# Nanobody substitutions against a bacterial mRNA interferase

The surface in question is a patch of strands and loops, with a small helical contribution, on a bacterial mRNA interferase. It mixes hydrophobic side chains with small polar and charged ones. The binder is a 119-residue nanobody (VHH).

Target sequence: MLRGQIWLYRADPTVGDEIGKTRPCVIVSNDEIGVLRLKVVVPITGWSDVFAKIPWMVRIEPTSENGLSKLSVADGFQVRSVSEQRLIKQVGTVSEETIQELGLALAVVLNI

Starting nanobody: QVQLVESGGGLVQAGGSLRLSCTASGRTASSADMAWFRQAPGKEREFLATVYGINGKTYYMDSVKGRFTISRDKGKNTVYLQMDSLKPEDTAVYYCTADRDGVPVADYWGQGTQVTVSS

A model of the two together, with the target as the first chain:
Amino acid sequence: MLRGQIWLYRADPTVGDEIGKTRPCVIVSNDEIGVLRLKVVVPITGWSDVFAKIPWMVRIEPTSENGLSKLSVADGFQVRSVSEQRLIKQVGTVSEETIQELGLALAVVLNI
Amino acid sequence: QVQLVESGGGLVQAGGSLRLSCTASGRTASSADMAWFRQAPGKEREFLATVYGINGKTYYMDSVKGRFTISRDKGKNTVYLQMDSLKPEDTAVYYCTADRDGVPVADYWGQGTQVTVSS
Repeated sequence: MLRGQIWLYRADPTVGDEIGKTRPCVIVSNDEIGVLRLKVVVPITGWSDVFAKIPWMVRIEPTSENGLSKLSVADGFQVRSVSEQRLIKQVGTVSEETIQELGLALAVVLNI
Repeated sequence: QVQLVESGGGLVQAGGSLRLSCTASGRTASSADMAWFRQAPGKEREFLATVYGINGKTYYMDSVKGRFTISRDKGKNTVYLQMDSLKPEDTAVYYCTADRDGVPVADYWGQGTQVTVSS
């Protein structure tokens, strides 16, 4: 489980506006942080045009490398620390450009 | 279990048109999203277009926008890809996909249909 990998993860149980279901996520945590069996992830959902102007929504086009089946978005506002036990299987890997865009999206979300 | 069966491939001259069909056998939700991919010899598999099941909205990659149209048949588990102004570089095996409940990882892939565009 490494930064930039896309994994299917079990989001439930969730509460309120939290993104639920089993769905893909991008691992964004630093690989050198490893005392606890946790990963920081950004969930992936289907794309909508309303997301185009939202600075923490990162568009991801499907490729053979990332294993996605349609135009998608990584929702930086739904960033979550999860147990590695929630991570089911690797689906693929995002590009370096996408990881950099996720870093920018998280900076907006965290006001840093 | 769902099986996807593509049809409508074949040989066509450049500038011509083809219409691909993909029919799901078994149970897919009417809200399932469906997509088309292609793979040319020696190349990576390429996403082309998606039609969303819930609202019918479509999205296209720039390489095919304006030439290809994805559509869905109401009341049937069938998706189409209308391909116009075909070029030799469109030669590939074309695959359709379906997902569950709008999760952007395809649960189902077809076997593919060959499209060959001669100059």

Residues are numbered sequentially along each chain, not by an antibody scheme. All structures here, and every gain, loss or lack of change in binding, are computed rather than measured. Each candidate is made from the best design so far, called the parent sequence, and compared with it. Substitutions are always in the nanobody.

## V105S

This candidate replaces Val105 in CDR3 with a small, polar serine. The starting nanobody has no reliably modelled position on the target, so the valine has no assignable contacts. The substitution is predicted to diminish binding, and it is dropped. The serine version has no reliable placement either, leaving no contacts to explain the difference.

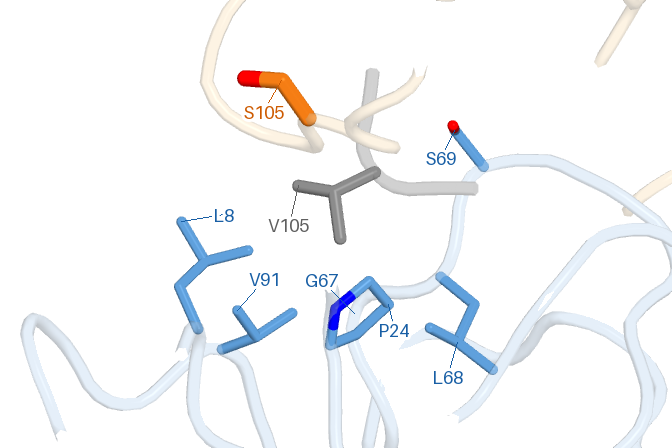
V105S near target Leu8, Pro24, Ser69 and Val91, with the old side chain in gray, the new one in orange and target residues in blue. Here and below, any dashes link polar atoms that lie close in one sampled model; some don't hold up in repeat predictions, and the text doesn't count them.

## G102N

Gly102, also in CDR3 and likewise without assignable contacts, becomes asparagine. This candidate is expected to be a much stronger binder and becomes the parent sequence.

The nanobody now adopts a defined position. Asn102 hydrogen-bonds to target Thr45 through both its side chain and its backbone, and also bonds to the backbone of target Gly46. The short amide probably anchors the loop to this strand, and giving up glycine's flexibility may help too.

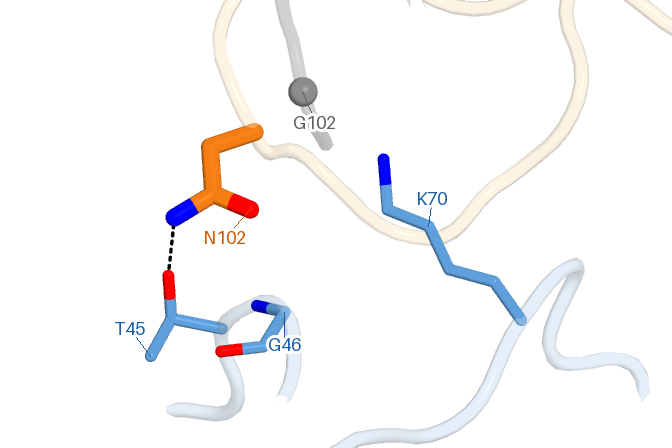
G102N with target Thr45, Gly46 and Lys70.

## P104Y

Tyrosine replaces Pro104 in CDR3. The proline nestles among target Pro24, Ile44, Thr45, Lys70 and Ser72, while its backbone hydrogen-bonds to target Ser69. Binding is predicted to diminish sharply, so the parent sequence stays.

Tyr104 keeps the Ser69 bonds and adds one to the target's Gly46 backbone, but no longer rests against Ile44 or Ser72. Farther away, binder Glu44 loses target Ser64, and binder Tyr59 loses its bond to target Asp49. The large ring probably fits proline's niche poorly and shifts the whole nanobody.

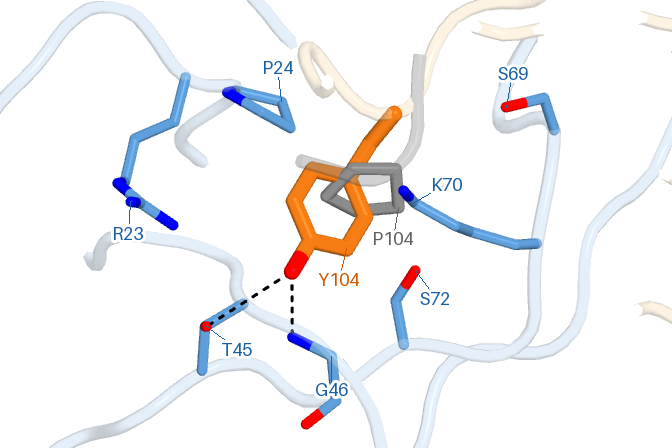
P104Y with target Pro24, Thr45, Gly46, Ser69, Lys70 and Ser72.

## N102P and V105L

Two CDR3 residues change together. Asn102, bonded to target Thr45 and Gly46, becomes proline. Val105, which lies against target Pro24 and Val91 with its backbone bonded to Ser69, becomes leucine. The pair is predicted to diminish binding greatly and is discarded.

The complex loses its defined arrangement. Proline has neither a side-chain amide nor a backbone NH, making it a plausible cause, but its effect cannot be separated from the leucine's.

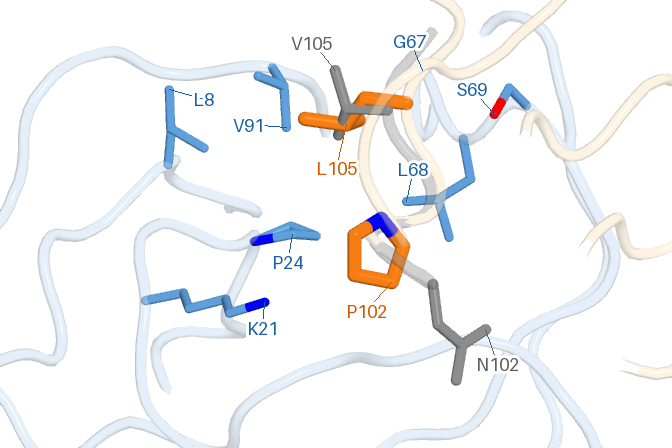
N102P and V105L with target Lys21, Pro24, Ser69 and Val91.

## Y52D

In CDR2, Tyr52 hydrogen-bonds to the backbone of target Trp47 and leans against target Lys70. With aspartate here, the candidate is expected to be a far weaker binder and is not kept.

No dependable docking position remains. Although a negative charge might seem to suit the lysine, aspartate probably lacks the reach and broad surface that tyrosine supplies.

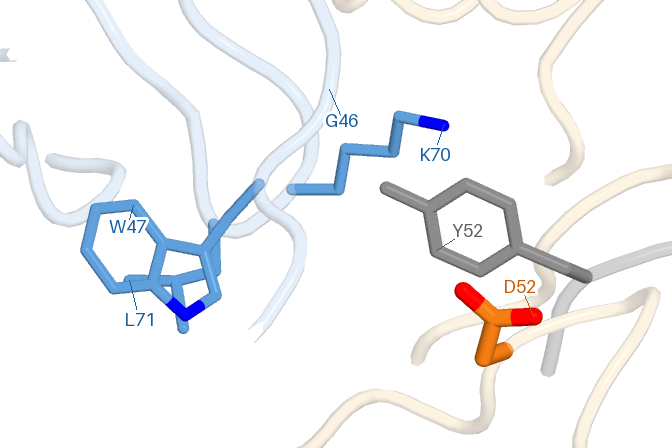
Y52D with target Gly46, Trp47, Lys70 and Leu71.

## P104N

Asparagine takes the place of Pro104, the CDR3 residue enclosed by target Pro24, Ile44, Thr45, Lys70 and Ser72. A weaker binder is expected, and the proline is retained.

Asn104 preserves the Ser69 bonds and forms new ones to the target's Ser72 and Thr45 backbone. However, it gives up contact with Pro24 and Ile44, and binder Asn102 loses all its bonds to Thr45 and Gly46. The new polar contacts apparently do not repay the lost hydrophobic fit and the disturbed neighbor.

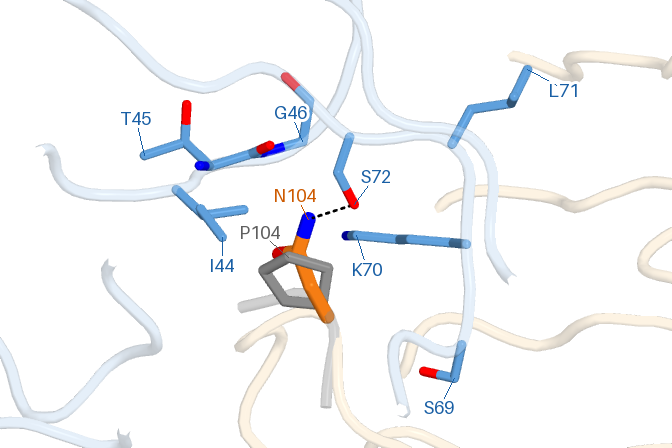
P104N with target Ile44, Thr45, Ser69, Lys70 and Ser72.

## Y59G

Tyr59 in CDR2 covers target Trp47, Asp49 and Leu71 and hydrogen-bonds to the Asp49 backbone. Replacing it with glycine removes the side chain altogether. This is predicted to diminish binding severely, and the parent sequence stands.

The nanobody can no longer be placed with confidence, which suggests that the ring and its hydrogen bond are an important support outside CDR3.

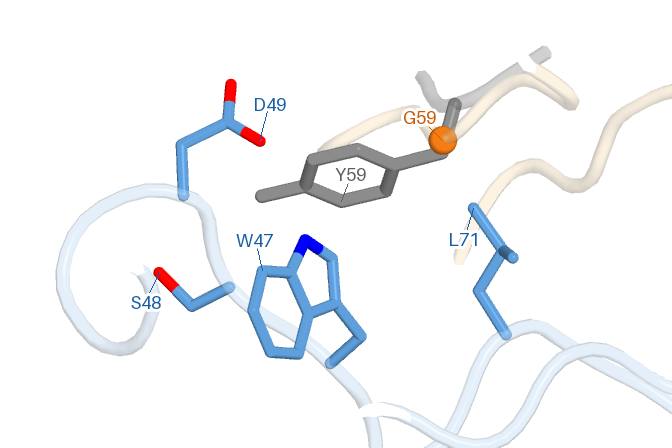
Y59G with target Trp47, Ser48, Asp49 and Leu71.

## N102Q

Glutamine keeps the amide with which Asn102 in CDR3 engages target Thr45 and Gly46, but extends it by one methylene. The candidate is expected to be a much weaker binder, so asparagine stays.

The modelled interface becomes unreliable. Since glycine also leaves the position undefined, the site seems to need an amide held at just asparagine's distance from the backbone.

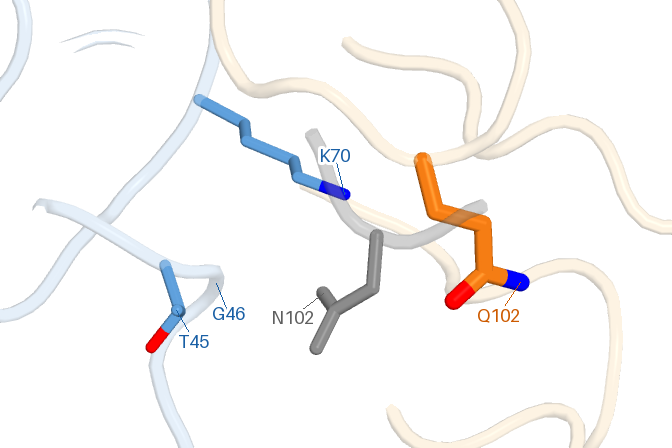
N102Q with target Thr45, Gly46 and Lys70.

## D101V

Asp101 in CDR3 sits against target Lys21, and this candidate exchanges it for valine. The change is predicted to diminish binding substantially and is not carried forward.

No well-defined complex results. Valine removes a negative charge beside a lysine, and its branched shape may also alter the loop just ahead of binder Asn102.

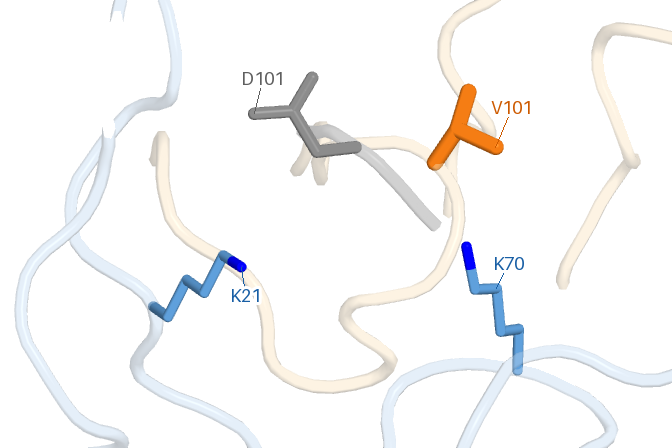
D101V with target Lys21 and Lys70.

## Y59E

Here glutamate replaces Tyr59, the CDR2 ring that contacts target Trp47, Asp49 and Leu71. The result is expected to be a far weaker binder and is set aside.

Glu59 still touches Leu71, but loses Trp47 and the backbone hydrogen bond, and it brings a negative charge close to Asp49. Repulsion probably adds to the cost, although the glycine candidate suggests that losing the ring is damaging enough.

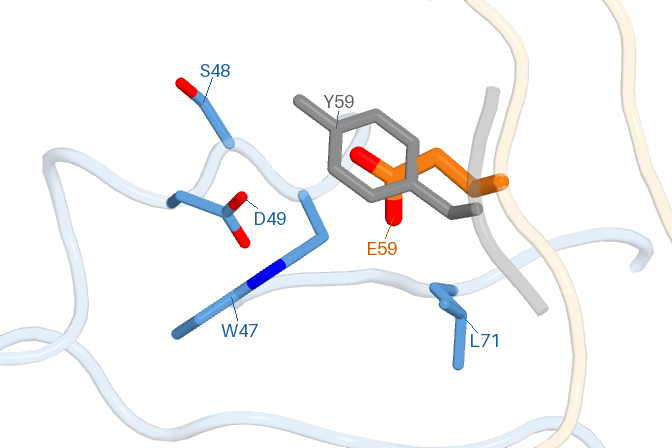
Y59E with target Trp47, Ser48, Asp49 and Leu71.

## D33E

Asp33 in CDR1 forms a salt bridge with target Lys70. Glutamate offers the same charge on a longer side chain. The substitution is predicted to diminish binding heavily, leaving the parent sequence unchanged.

The nanobody's placement becomes uncertain. Charge alone is evidently insufficient: the extra methylene may misplace the carboxylate or crowd the residues around the lysine.

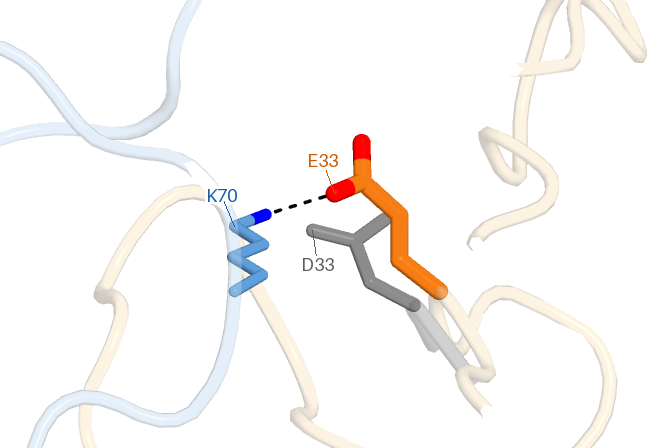
D33E with target Lys70.

## P104S

This candidate puts serine in place of Pro104 in CDR3, whose ring meets target Pro24, Ile44, Thr45, Lys70 and Ser72. It is expected to be a much weaker binder and is dropped.

Ser104 keeps the Ser69 bonds and hydrogen-bonds to Ser72, but its packing shrinks to Lys70 alone. Binder Tyr59 and Asn102 also lose their bonds to the backbones of target Asp49 and Gly46, respectively. Tyrosine, asparagine and serine all gain a hydrogen bond here and all lose Ile44, so proline's shape and rigidity probably matter more than added polarity.

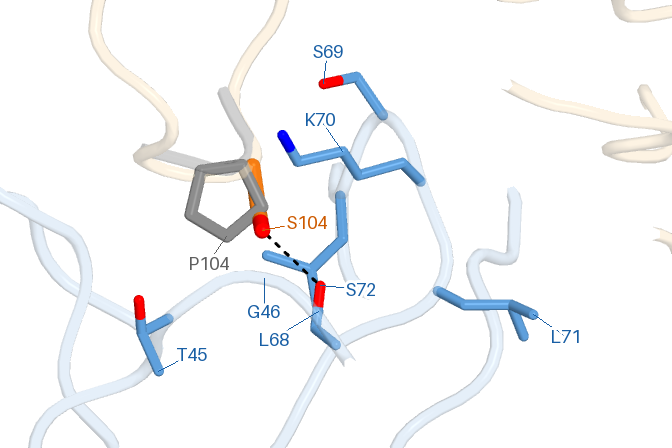
P104S with target Thr45, Ser69, Lys70 and Ser72.

## V105Y

Val105 in CDR3, which touches target Pro24 and Val91 and bonds to Ser69 through its backbone, becomes tyrosine. The substitution is predicted to boost binding, and this candidate is the new parent sequence.

Tyr105 keeps those contacts, extends to target Leu8 and Lys89, and hydrogen-bonds to Lys89. Nearby, binder Arg100 gains a bond to the backbone of target Thr22, while binder Asp101 forms a salt bridge with target Lys21 and binder Val103 rests against it. Binder Tyr52 loses contact with target Lys70. The ring likely covers a hydrophobic patch that valine only partly fills, with its hydroxyl at the polar rim. That would also fit the earlier result with serine.

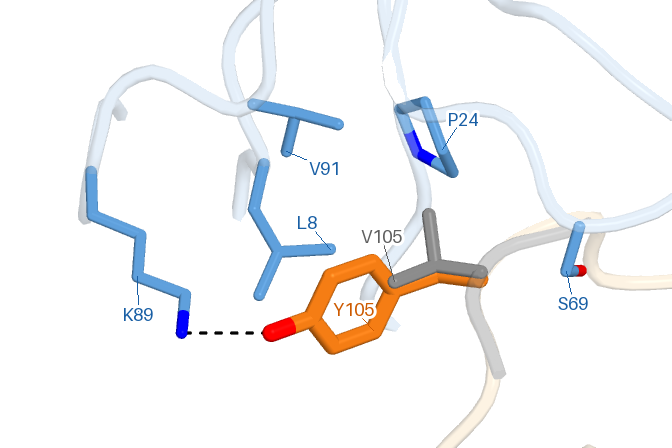
V105Y with target Leu8, Pro24, Ser69, Lys89 and Val91.

## R100K and Y105R

In CDR3, lysine replaces Arg100, which bonds to the backbone of target Thr22. At the same time, arginine replaces Tyr105, which spans target Leu8, Pro24, Lys89 and Val91. Together they are predicted to diminish binding sharply, and neither is kept.

The model no longer settles on a trustworthy interface. Arginine at 105 would put a positive charge on a hydrophobic patch beside Lys89, and lysine at 100 may not reproduce arginine's bond. Either or both could be responsible.

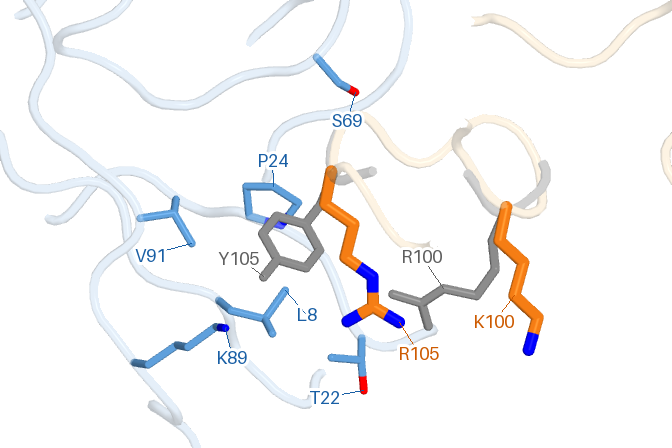
R100K and Y105R with target Leu8, Thr22, Pro24, Lys89 and Val91.

## A32Y and I54A

Ala32 in CDR1 becomes tyrosine, and Ile54 in CDR2 becomes alanine. Neither original residue has a consistent contact with the target. The candidate is expected to be a stronger binder and takes over as the parent sequence, with both substitutions.

The new residues make no consistent contact either, so the interface does not explain the gain. An effect on loop shape is possible, but neither substitution can be credited alone.

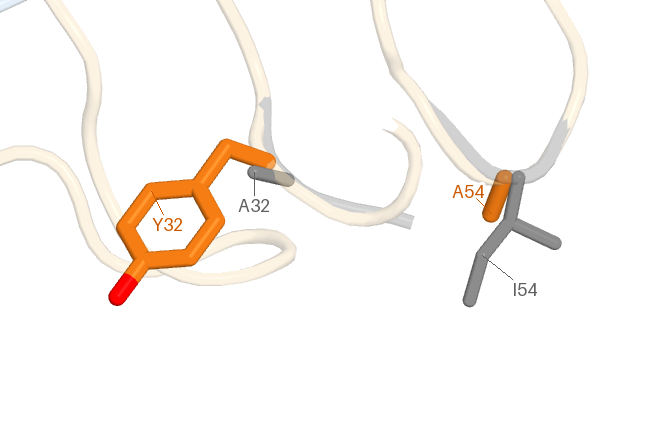
A32Y and I54A, with no target residue close enough to be drawn.

## Y52H

In the current parent sequence, Tyr52 in CDR2 lies against target Gly46 and hydrogen-bonds to the Trp47 backbone. Histidine offers a smaller aromatic ring. A far weaker binder is expected, so tyrosine remains.

His52 only grazes target Trp47 and Lys70, and the hydrogen bond is gone. Binder Tyr59 also trades contact with target Ser48 for Leu71. Like aspartate, histidine is probably too short to bridge the gap.

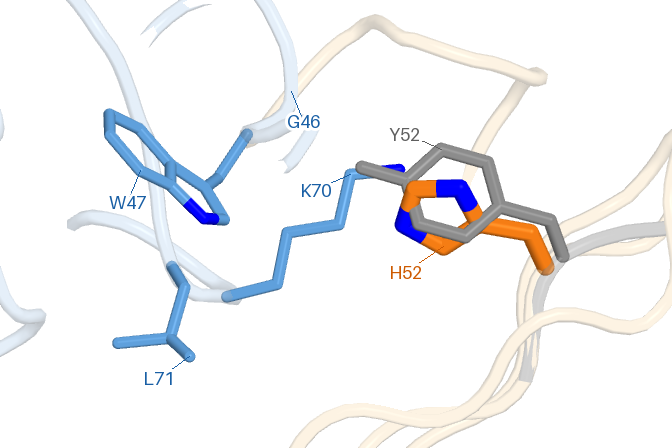
Y52H with target Gly46, Trp47, Lys70 and Leu71.

## Y52R

Long, positively charged arginine replaces the same Tyr52, which contacts target Gly46 and Trp47. This is predicted to diminish binding greatly and is not adopted.

Arg52 holds no lasting contact with the target. Binder Tyr59 loses its bond to the backbone of target Asp49, and binder Asn102 loses a backbone bond to target Arg23. Nearby Lys70 may repel the arginine, but the three replacements together point to a need for tyrosine's combination of a rigid ring and a distant hydroxyl.

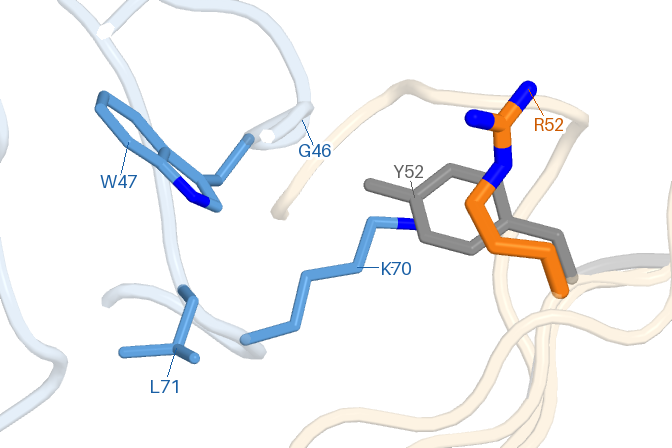
Y52R with target Gly46, Trp47, Lys70 and Leu71.

## The resulting design

The best design carries A32Y, I54A, G102N and V105Y. It is expected to be a much stronger binder than the starting nanobody, and its interface is modelled with confidence.

Final sequence: QVQLVESGGGLVQAGGSLRLSCTASGRTASSYDMAWFRQAPGKEREFLATVYGANGKTYYMDSVKGRFTISRDKGKNTVYLQMDSLKPEDTAVYYCTADRDNVPYADYWGQGTQVTVSS

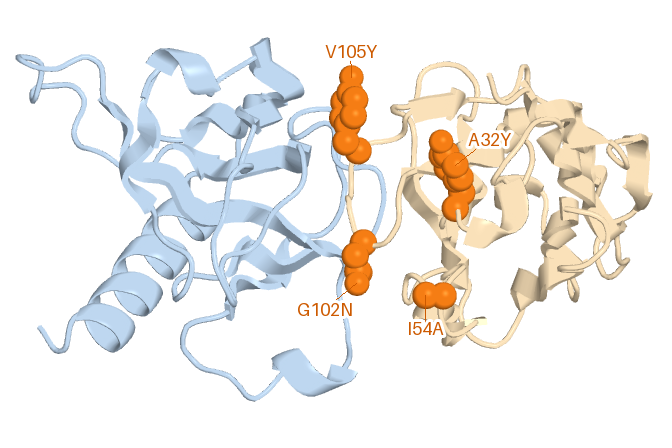
The whole final complex, with the target in pale blue, the nanobody in pale orange and the side chains that differ from the start as orange spheres.

## What the predictions favor on this target

CDR3 carries much of the interface. The predictions favor asparagine at binder position 102 for hydrogen bonds around target Thr45 and Gly46, proline at 104 for the niche by target Pro24 and Ile44, and tyrosine at 105 to cover target Leu8, Pro24 and Val91 and reach Lys89. The backbone of binder residues 104 to 106 bonds to target Ser69.

Short acidic side chains suit the target's lysines: binder Asp33 and Asp99 pair with Lys70, and binder Asp101 with Lys21. In CDR2, tyrosines at 52 and 59 are favored, each combining ring contact with a hydrogen bond to the target backbone. Framework Phe37 and Phe47 add packing around target Ser69, although they and Asp99 are not varied here.

The predictions argue against lengthening binder Asp33 or Asn102, making position 101 hydrophobic, replacing either CDR2 tyrosine, placing an acid beside target Asp49, or trading the fit of binder Pro104 for an extra hydrogen bond.